The target is a response regulator from Kitasatospora, possibly a single domain of it.

Target sequence: MKPTESARVLLIDDHTLLRQSLRQVLAAEPDLAVVGDTGDVDEAVALAAATAPDVVLLGGELLDAEVAEAVRRIASVAPDARVIVLSMSDRPAAVRDLLDLGVRGFMLKSVSRYELLAAIRGLYSRDQSTLAVSQHSLAQLSTQTTVTLSERELEVLVLAAQALTNFQIGSRLGIAEGTVKRHLRNVFGKLGAVSRIDAVNKAVAASLIPVPTRTRGAPLTALRQP

Starting minibinder: SRRRRRRDDEELSRRMKNFLKAFSKFNKRNRPSFLSRFFFLLRFIASFLKSNSSSFGKPKATARDDDGRTYSVSLHSSNGIIFISLSL

Predicted starting complex, target first:
Amino acid sequence: MKPTESARVLLIDDHTLLRQSLRQVLAAEPDLAVVGDTGDVDEAVALAAATAPDVVLLGGELLDAEVAEAVRRIASVAPDARVIVLSMSDRPAAVRDLLDLGVRGFMLKSVSRYELLAAIRGLYSRDQSTLAVSQHSLAQLSTQTTVTLSERELEVLVLAAQALTNFQIGSRLGIAEGTVKRHLRNVFGKLGAVSRIDAVNKAVAASLIPVPTRTRGAPLTALRQP
Amino acid sequence: SRRRRRRDDEELSRRMKNFLKAFSKFNKRNRPSFLSRFFFLLRFIASFLKSNSSSFGKPKATARDDDGRTYSVSLHSSNGIIFISLSL
């Protein structure tokens, strides 16, 4: 019988007592293995290269720019490692910068150890990303784009990108066709779009929706453009 | 009331599931980067919570595409912190 492999965790935090306590919490879990711990970022980068961890927990009292630089350096030497940042603050610009750098989790340090363990396990076993922030910070993350589409506008636009008719969209979403038309009119205004295809292309370019796929009987949009 | 909160959670979960189904069809053929997929779902969830800022329990949604790939999202709150867990 073969034992289950442990997730290999690198722990980085310049708070020595907190780091030692967290190391003990992680080491007590049979599915986790702490492959290194340090309070120093230069040593952390060397350890990431040497141990090739599955998960990196990056905490401490670093300034936002120093956290981002540490993430870049770790990603350079251990590109398969998945980084979870633990922070005392969740300033929206800093959270966005970290997500742009590809961190797989961001959690306020006020979360419980059980919530942290669940995030590590979800990430390693199910490729599950976790964001644990205040509602204020979450709301501000949504306002950093120059264009903000409502939930319903996004739903309508995603279905429109699949080449569904307004009637079909209304049927799928449980709303009247006239309501779909109103949402699309609002979307066109917000995007400065002159057509349905133009709106889809602009939304894809602005990363508001994913690149649409070709479906049977549906017109192609921007698929495979260089 | 408990009945209203349960109904609100069921509505939120249903809308999240519909979004995941539509989103999974795009992912099947496009292979967008993880970051783009994460931001789209994050923006959707943030916009939804802003527009529907009533109390909620622990709404969850799961969707599968035609290839059997599973997409999921769950939300909960604890001590003033919103937890969003995403599998794409």

All structures and outcomes described here are computed predictions, and none has been measured experimentally.

## Trial 1: Arginine at position 39

The starting design, the first incumbent, receives F26Y, F39R and S87T. Binder F26 rests on target P210, F39 lies against target R96, L99 and D100, and S87 grazes a target loop. The resulting complex is predicted to be about as tight as the incumbent's. Y26 has no steady partner and R39 turns to target Q144, suggesting that neither phenylalanine's contacts are indispensable. The mutations are not kept.

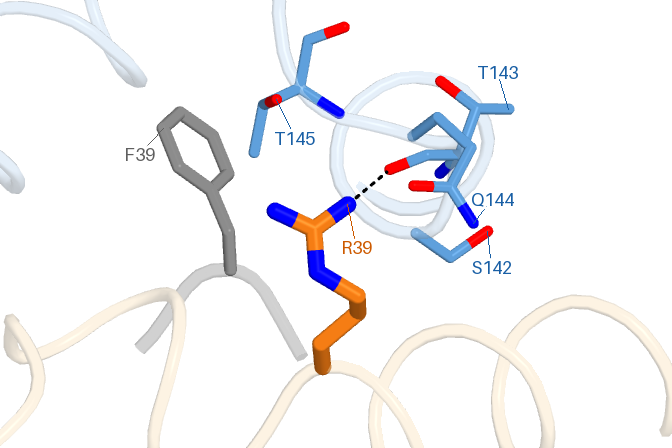
F39R near target S142 to T145, with the old side chain gray, the new one orange and target residues blue. Each close-up shows one of several predicted models, with close polar atoms joined by dashes; a bond that most other predictions lack is treated as absent in the text.

## Trial 2: Tyrosine and methionine

The mutations are N30A, F38Y, N52I and L86M. Binder N30 touches target V211, F38 meets target L99, N52 grazes target E151, and L86 pairs its backbone with target S129. The variant's predicted grip is no tighter or looser, so the incumbent stays. Y38 adds contact with target S129, while M86 retains the backbone hydrogen bond, which requires no particular side chain.

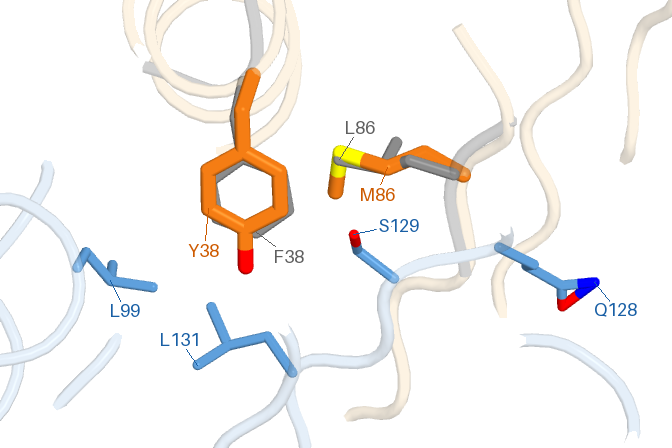
F38Y and L86M with target L99, Q128, S129 and L131.

## Trial 3: Glutamates in strand 3

This trial combines R43S, F48L, L86E and S87E. Binder R43 hydrogen-bonds to the backbone of target S207, F48 lies on target E151, and L86 and S87 run beside target R126 to S129. The prediction: a worse binder. Although E87 gains a salt bridge to target R126, S43 and L48 lose their predecessors' contacts. Those losses, or the charge at position 86, may outweigh the gain.

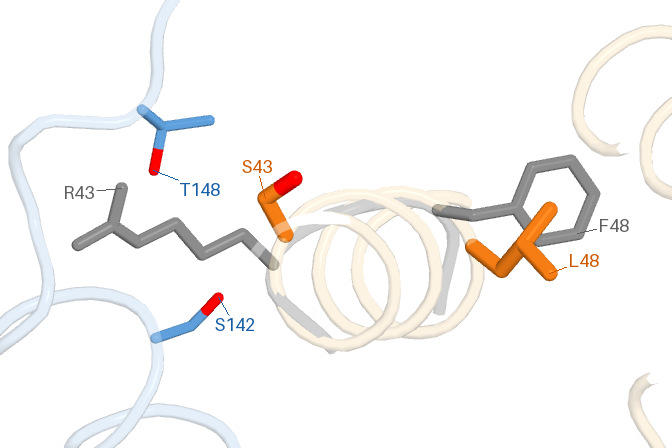
R43S and F48L with target S142 and T148.

## Trial 4: Polar residues along helix 2

Next come F34D, F40T, F48R and N52D. Binder F34 contacts target R104 and S129, F40 covers target S207 to P210, and F48 and N52 adjoin target E151. The complex is predicted to be looser than the incumbent's. The binder shifts, and none of the new residues finds a steady partner. Removing three aromatic rings probably leaves the helix too little nonpolar surface to bury.

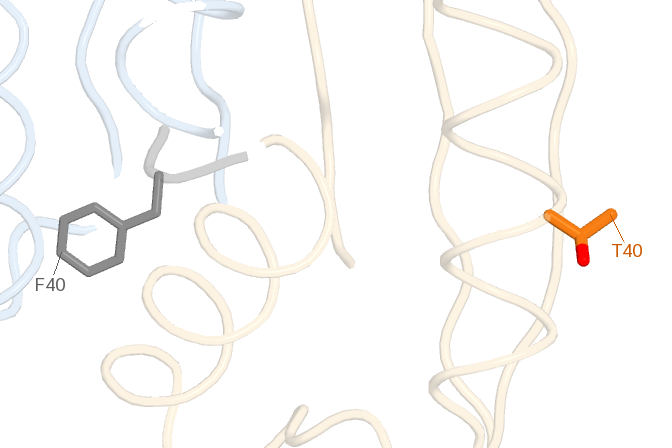
F40T, with no target residue close enough to draw.

## Trial 5: Glutamates at three sites

The mutations are K25E, L42E, S78N and I81E. Binder L42 sits against target L131 and L138, and I81 against target L108, S110, A132 and V133; K25 and S78 make only glancing contacts. The predicted grip is far looser than before. No reliable bound arrangement emerges, so new contacts cannot be assigned. A plausible cause is the cost of stripping water from carboxylates placed against nonpolar patches.

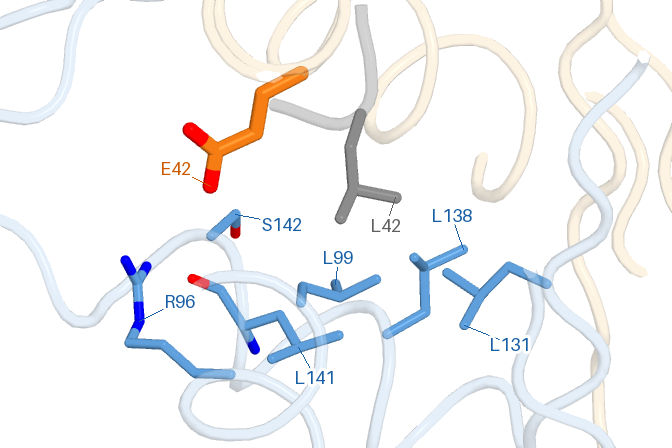
L42E laid onto the incumbent's pose, among target L99, L131, L138 and L141.

## Trial 6: Positions 30, 44 and 48

N30W, F44K and F48H alter the binder's contact with target V211 and both of its rings on target E151. The computed result: a far worse binder. The pose changes, all three new residues lack stable contacts, and binder F39 leaves target L99. Every variant replacing F48 has fared worse, hinting that this ring helps seat the helix, although none isolates it.

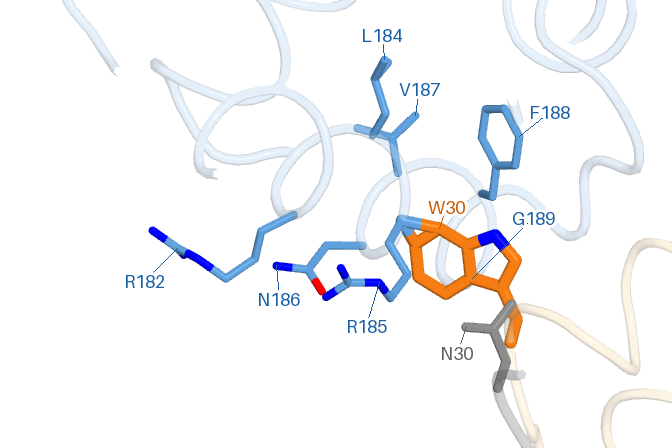
N30W beside target R182 and L184 to G189.

## Trial 7: Helix 2 and strand 3 together

The starting design now receives L35S, I81L and L86Y. Binder L35 contacts target L99 and D100, I81 occupies the patch around target L108, and L86 pairs with target S129. The complex is predicted to be tighter, and this variant becomes the incumbent.

S35 hydrogen-bonds to target D100, giving the carboxylate a polar partner. L81 settles on target L108 and V133, while Y86 adds packing against target S129 to its backbone bond. Binder S78 also gains a hydrogen bond to target E115. Any of these may contribute, and their shares cannot be separated.

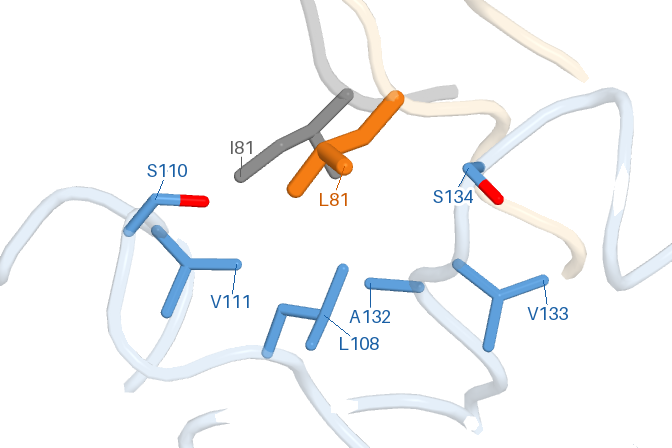
I81L with target L108, S110, V111 and A132 to S134.

## Trial 8: Positions 26, 42 and 49

The new incumbent receives F26M, L42I and L49N. Binder F26 contacts target P210, L42 lies on target L138 and L141, and L49 brushes target L138. The modelled grip is looser than before. M26 reaches more of the target, I42 switches to target L131, and N49 hydrogen-bonds to target Q135. The β-branched isoleucine may fit less well, or binder R43, now near target R96, may be repelled.

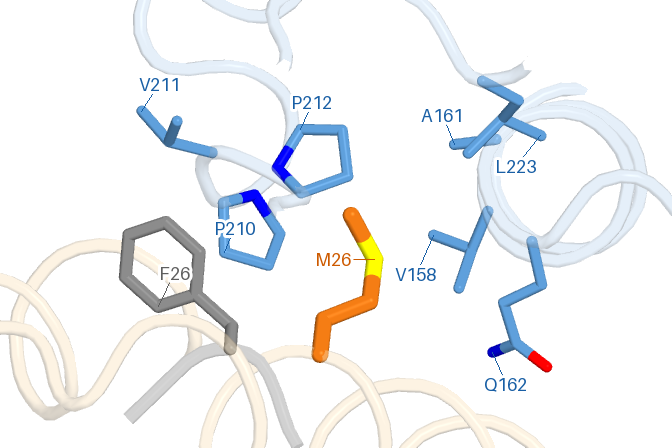
F26M with target V158, Q162 and P210 to P212.

## Trial 9: Three tyrosines and an alanine

The mutations are F38Y, R43Y, L81A and F83Y. Binder F38 contacts target L99 and L131, R43 target T145 and L208, L81 target L108 and V133, and F83 target V111, E115 and A132. The prediction: a weaker binder. Y38 gains hydrogen bonds and Y83 keeps its predecessor's partners, but Y43 and A81 scarcely reach the target. Alanine probably leaves the nonpolar patch underfilled, though losing R43 may also matter.

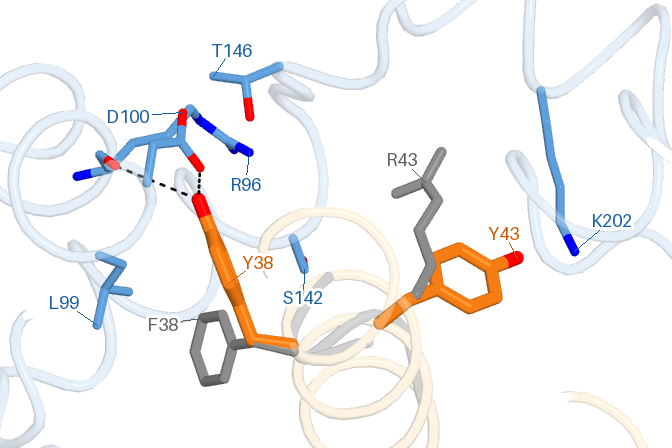
R43Y and F38Y with target R96, L99, D100 and S142.

## Trial 10: Redistributing bulk in helix 2

This trial introduces N30Q, S35N, F38V and L42F. Binder N30 skims target V211, S35 bonds to target D100, and F38 and L42 together cover target L99, L131, L138 and L141. The complex is expected to be about as tight, and the incumbent remains. N35 bonds to the backbone of target D100. V38 loses contact, but F42 spans target L99, L131 and L138, so the larger ring may compensate for its smaller neighbour.

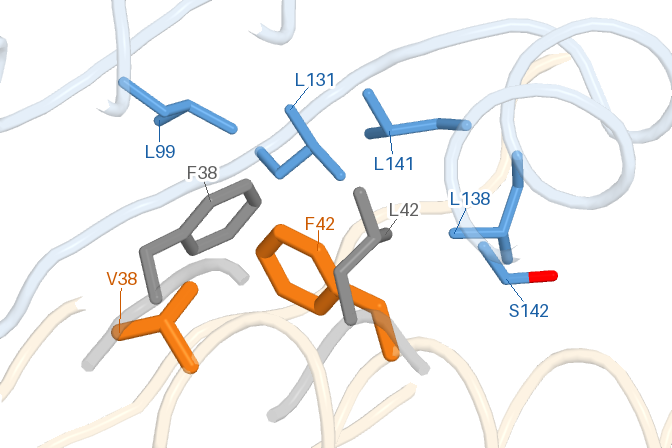
L42F and F38V with target L99, L131, L138 and L141.

## Trial 11: Positions 23, 26 and 86

Next are F23W, F26L and Y86N. Binder F23 has no regular partner, F26 touches target P210, and Y86 lies against target S129. The variant's computed grip is looser. W23 and L26 both contact target P210, while N86 keeps the backbone bond but loses the packing on target S129. Since helix 1 gains contacts, the missing tyrosine ring is a plausible, though unisolated, cause.

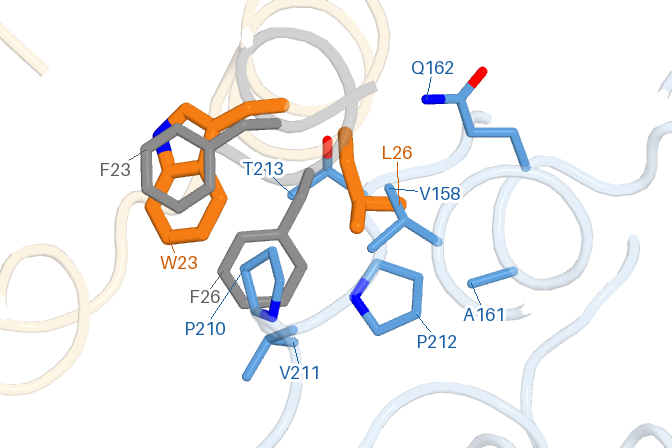
F26L and F23W with target V158, Q162 and P210 to T213.

## Trial 12: Glutamine at position 81

The mutations are K25G, F38Y, K50D and L81Q. Neither binder lysine has a steady contact; F38 meets target L99 and L131, and L81 target L108 and V133. The prediction: no appreciable change in binding, so nothing is carried forward. In a shifted pose, Y38 bonds to target D100 and Q81 retains both of leucine's partners. Compared with alanine, this suggests that reach matters more here than strict hydrophobicity.

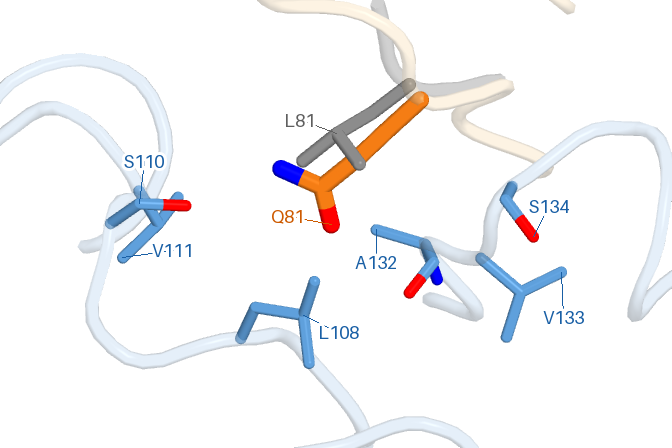
L81Q with target L108, S110, V111 and A132 to S134.

## Trial 13: Valine at position 42

R15F, F23Y and L42V are tried together. Binder R15 grazes target E151, F23 lacks a partner, and L42 contacts target L138 and L141. The modelled complex is about as tight as the incumbent's, which is retained. F15 and Y23 make no lasting contacts, while V42 holds both target leucines as the binder shifts. β-branching alone therefore seems not to explain the earlier isoleucine result.

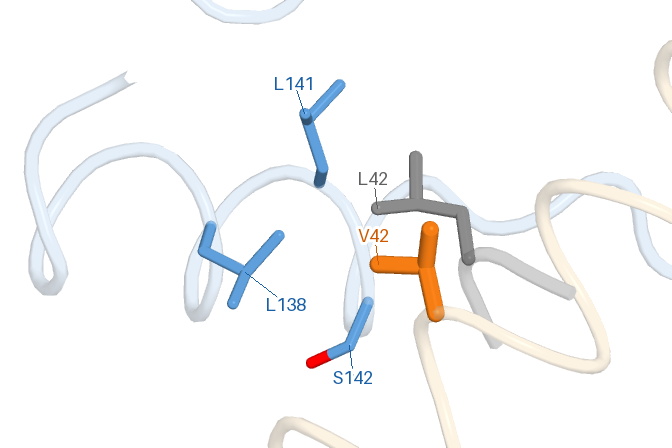
L42V with target L138, L141 and S142.

## Trial 14: Basic residues and threonines

The mutations are N18T, R29K, F34R and S87T. Binder F34 rests on target R104, N18 has no steady partner, and R29 and S87 only brush the target. The predicted grip is tighter than before, making this variant the incumbent.

The pose shifts, yet T18 remains unengaged, K29 skims target R185, and T87 stays peripheral. R34 lies against target R104 despite their like charges. Arginines can stack, but these contacts do not clearly explain the gain.

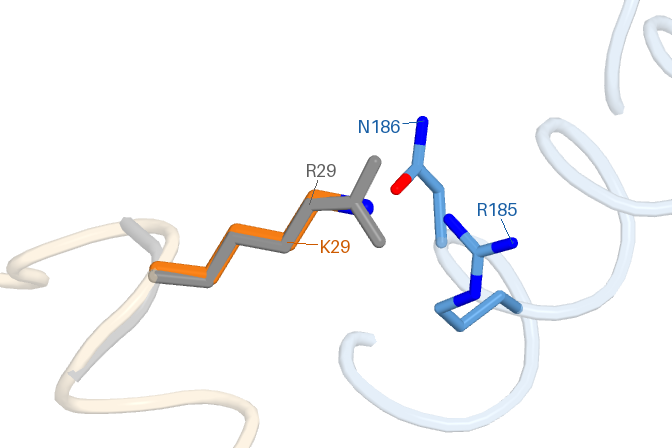
R29K with target R185 and N186.

## Trial 15: Three reversions

R34F, S35L and T87S restore starting residues. In the incumbent, R34 touches target R104, S35 bonds to target D100, and T87 grazes target R126 to Q128. The computed result: a worse binder. F34 only brushes target L99, and L35 contacts target L99 and D100 without a hydrogen bond, although S87 gains one to target D127. The losses at positions 34 and 35 may be jointly responsible.

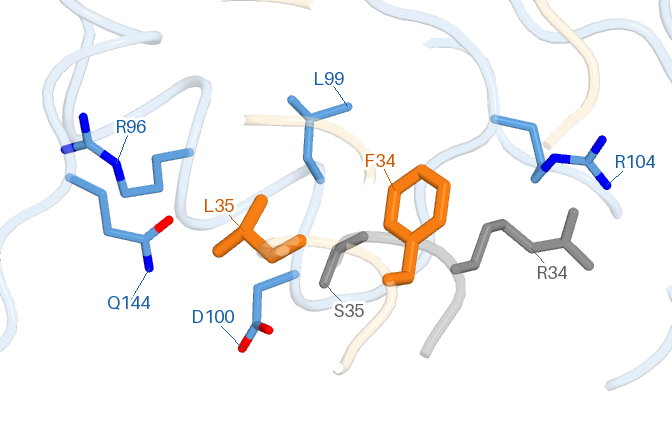
S35L and R34F with target R96, L99, D100 and R104.

## Trial 16: Isoleucine at position 35

The mutations are S35I, F40Q and S78N. Binder S35 and S78 hydrogen-bond to target D100 and E115 respectively, while F40 no longer has a steady contact. The complex is predicted to be no tighter or looser, and the incumbent stands. As the pose shifts, I35 rests on target L99 and D100, Q40 stays free, and N78 keeps the bond to target E115. The hydrogen bond from S35 thus appears dispensable in this setting.

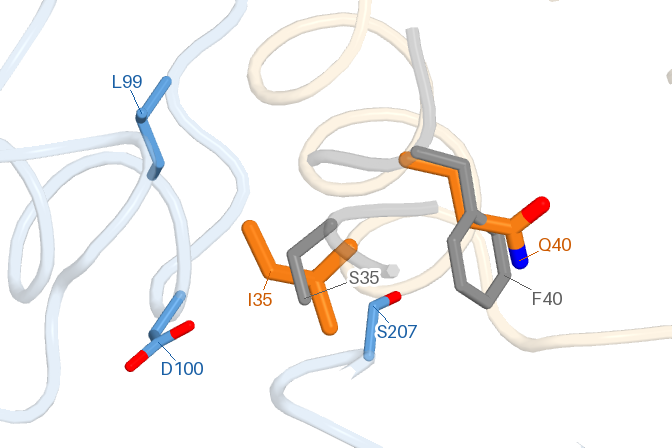
S35I and F40Q with target L99, D100 and S207.

## What the predictions favor

The best design comes from trial 14 and carries N18T, R29K, F34R, L35S, I81L, L86Y and S87T. It is predicted to bind far better than the starting design, with a confidently modelled interface.

Final sequence: SRRRRRRDDEELSRRMKTFLKAFSKFNKKNRPSRSSRFFFLLRFIASFLKSNSSSFGKPKATARDDDGRTYSVSLHSSNGLIFISYTL

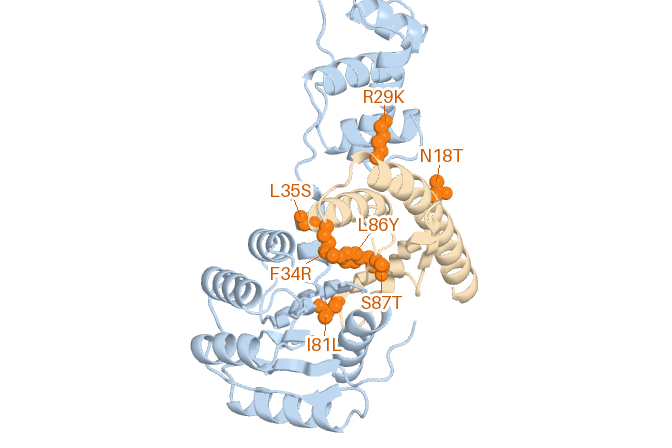
The final complex, with the target pale blue, the binder pale orange and side chains that differ from the start as orange spheres.

The predictions favor a binder that pairs a strand with the target and lays a helix over the neighbouring leucines. Binder I82, I84 and Y86 form backbone hydrogen bonds with target V133, L131 and S129, while the ring of F83 covers target V111 and A132. Position 81 appears to need the reach of leucine or glutamine, and position 86 seems to suit tyrosine better than asparagine.

On the helix, binder positions 38, 39 and 42 supply nonpolar bulk against target L99, L131, L138 and L141, with some freedom in its distribution. At the margins, the favored binder has arginine at 34, serine at 35, where asparagine and isoleucine also appear tolerated, and a hydrogen-bonding residue at 78 facing target E115.

Although the mutations were always tested in groups, the predictions argue against acidic residues at binder positions 42 and 81, alanine at 81, and replacing several of helix 2's phenylalanines with polar residues at once.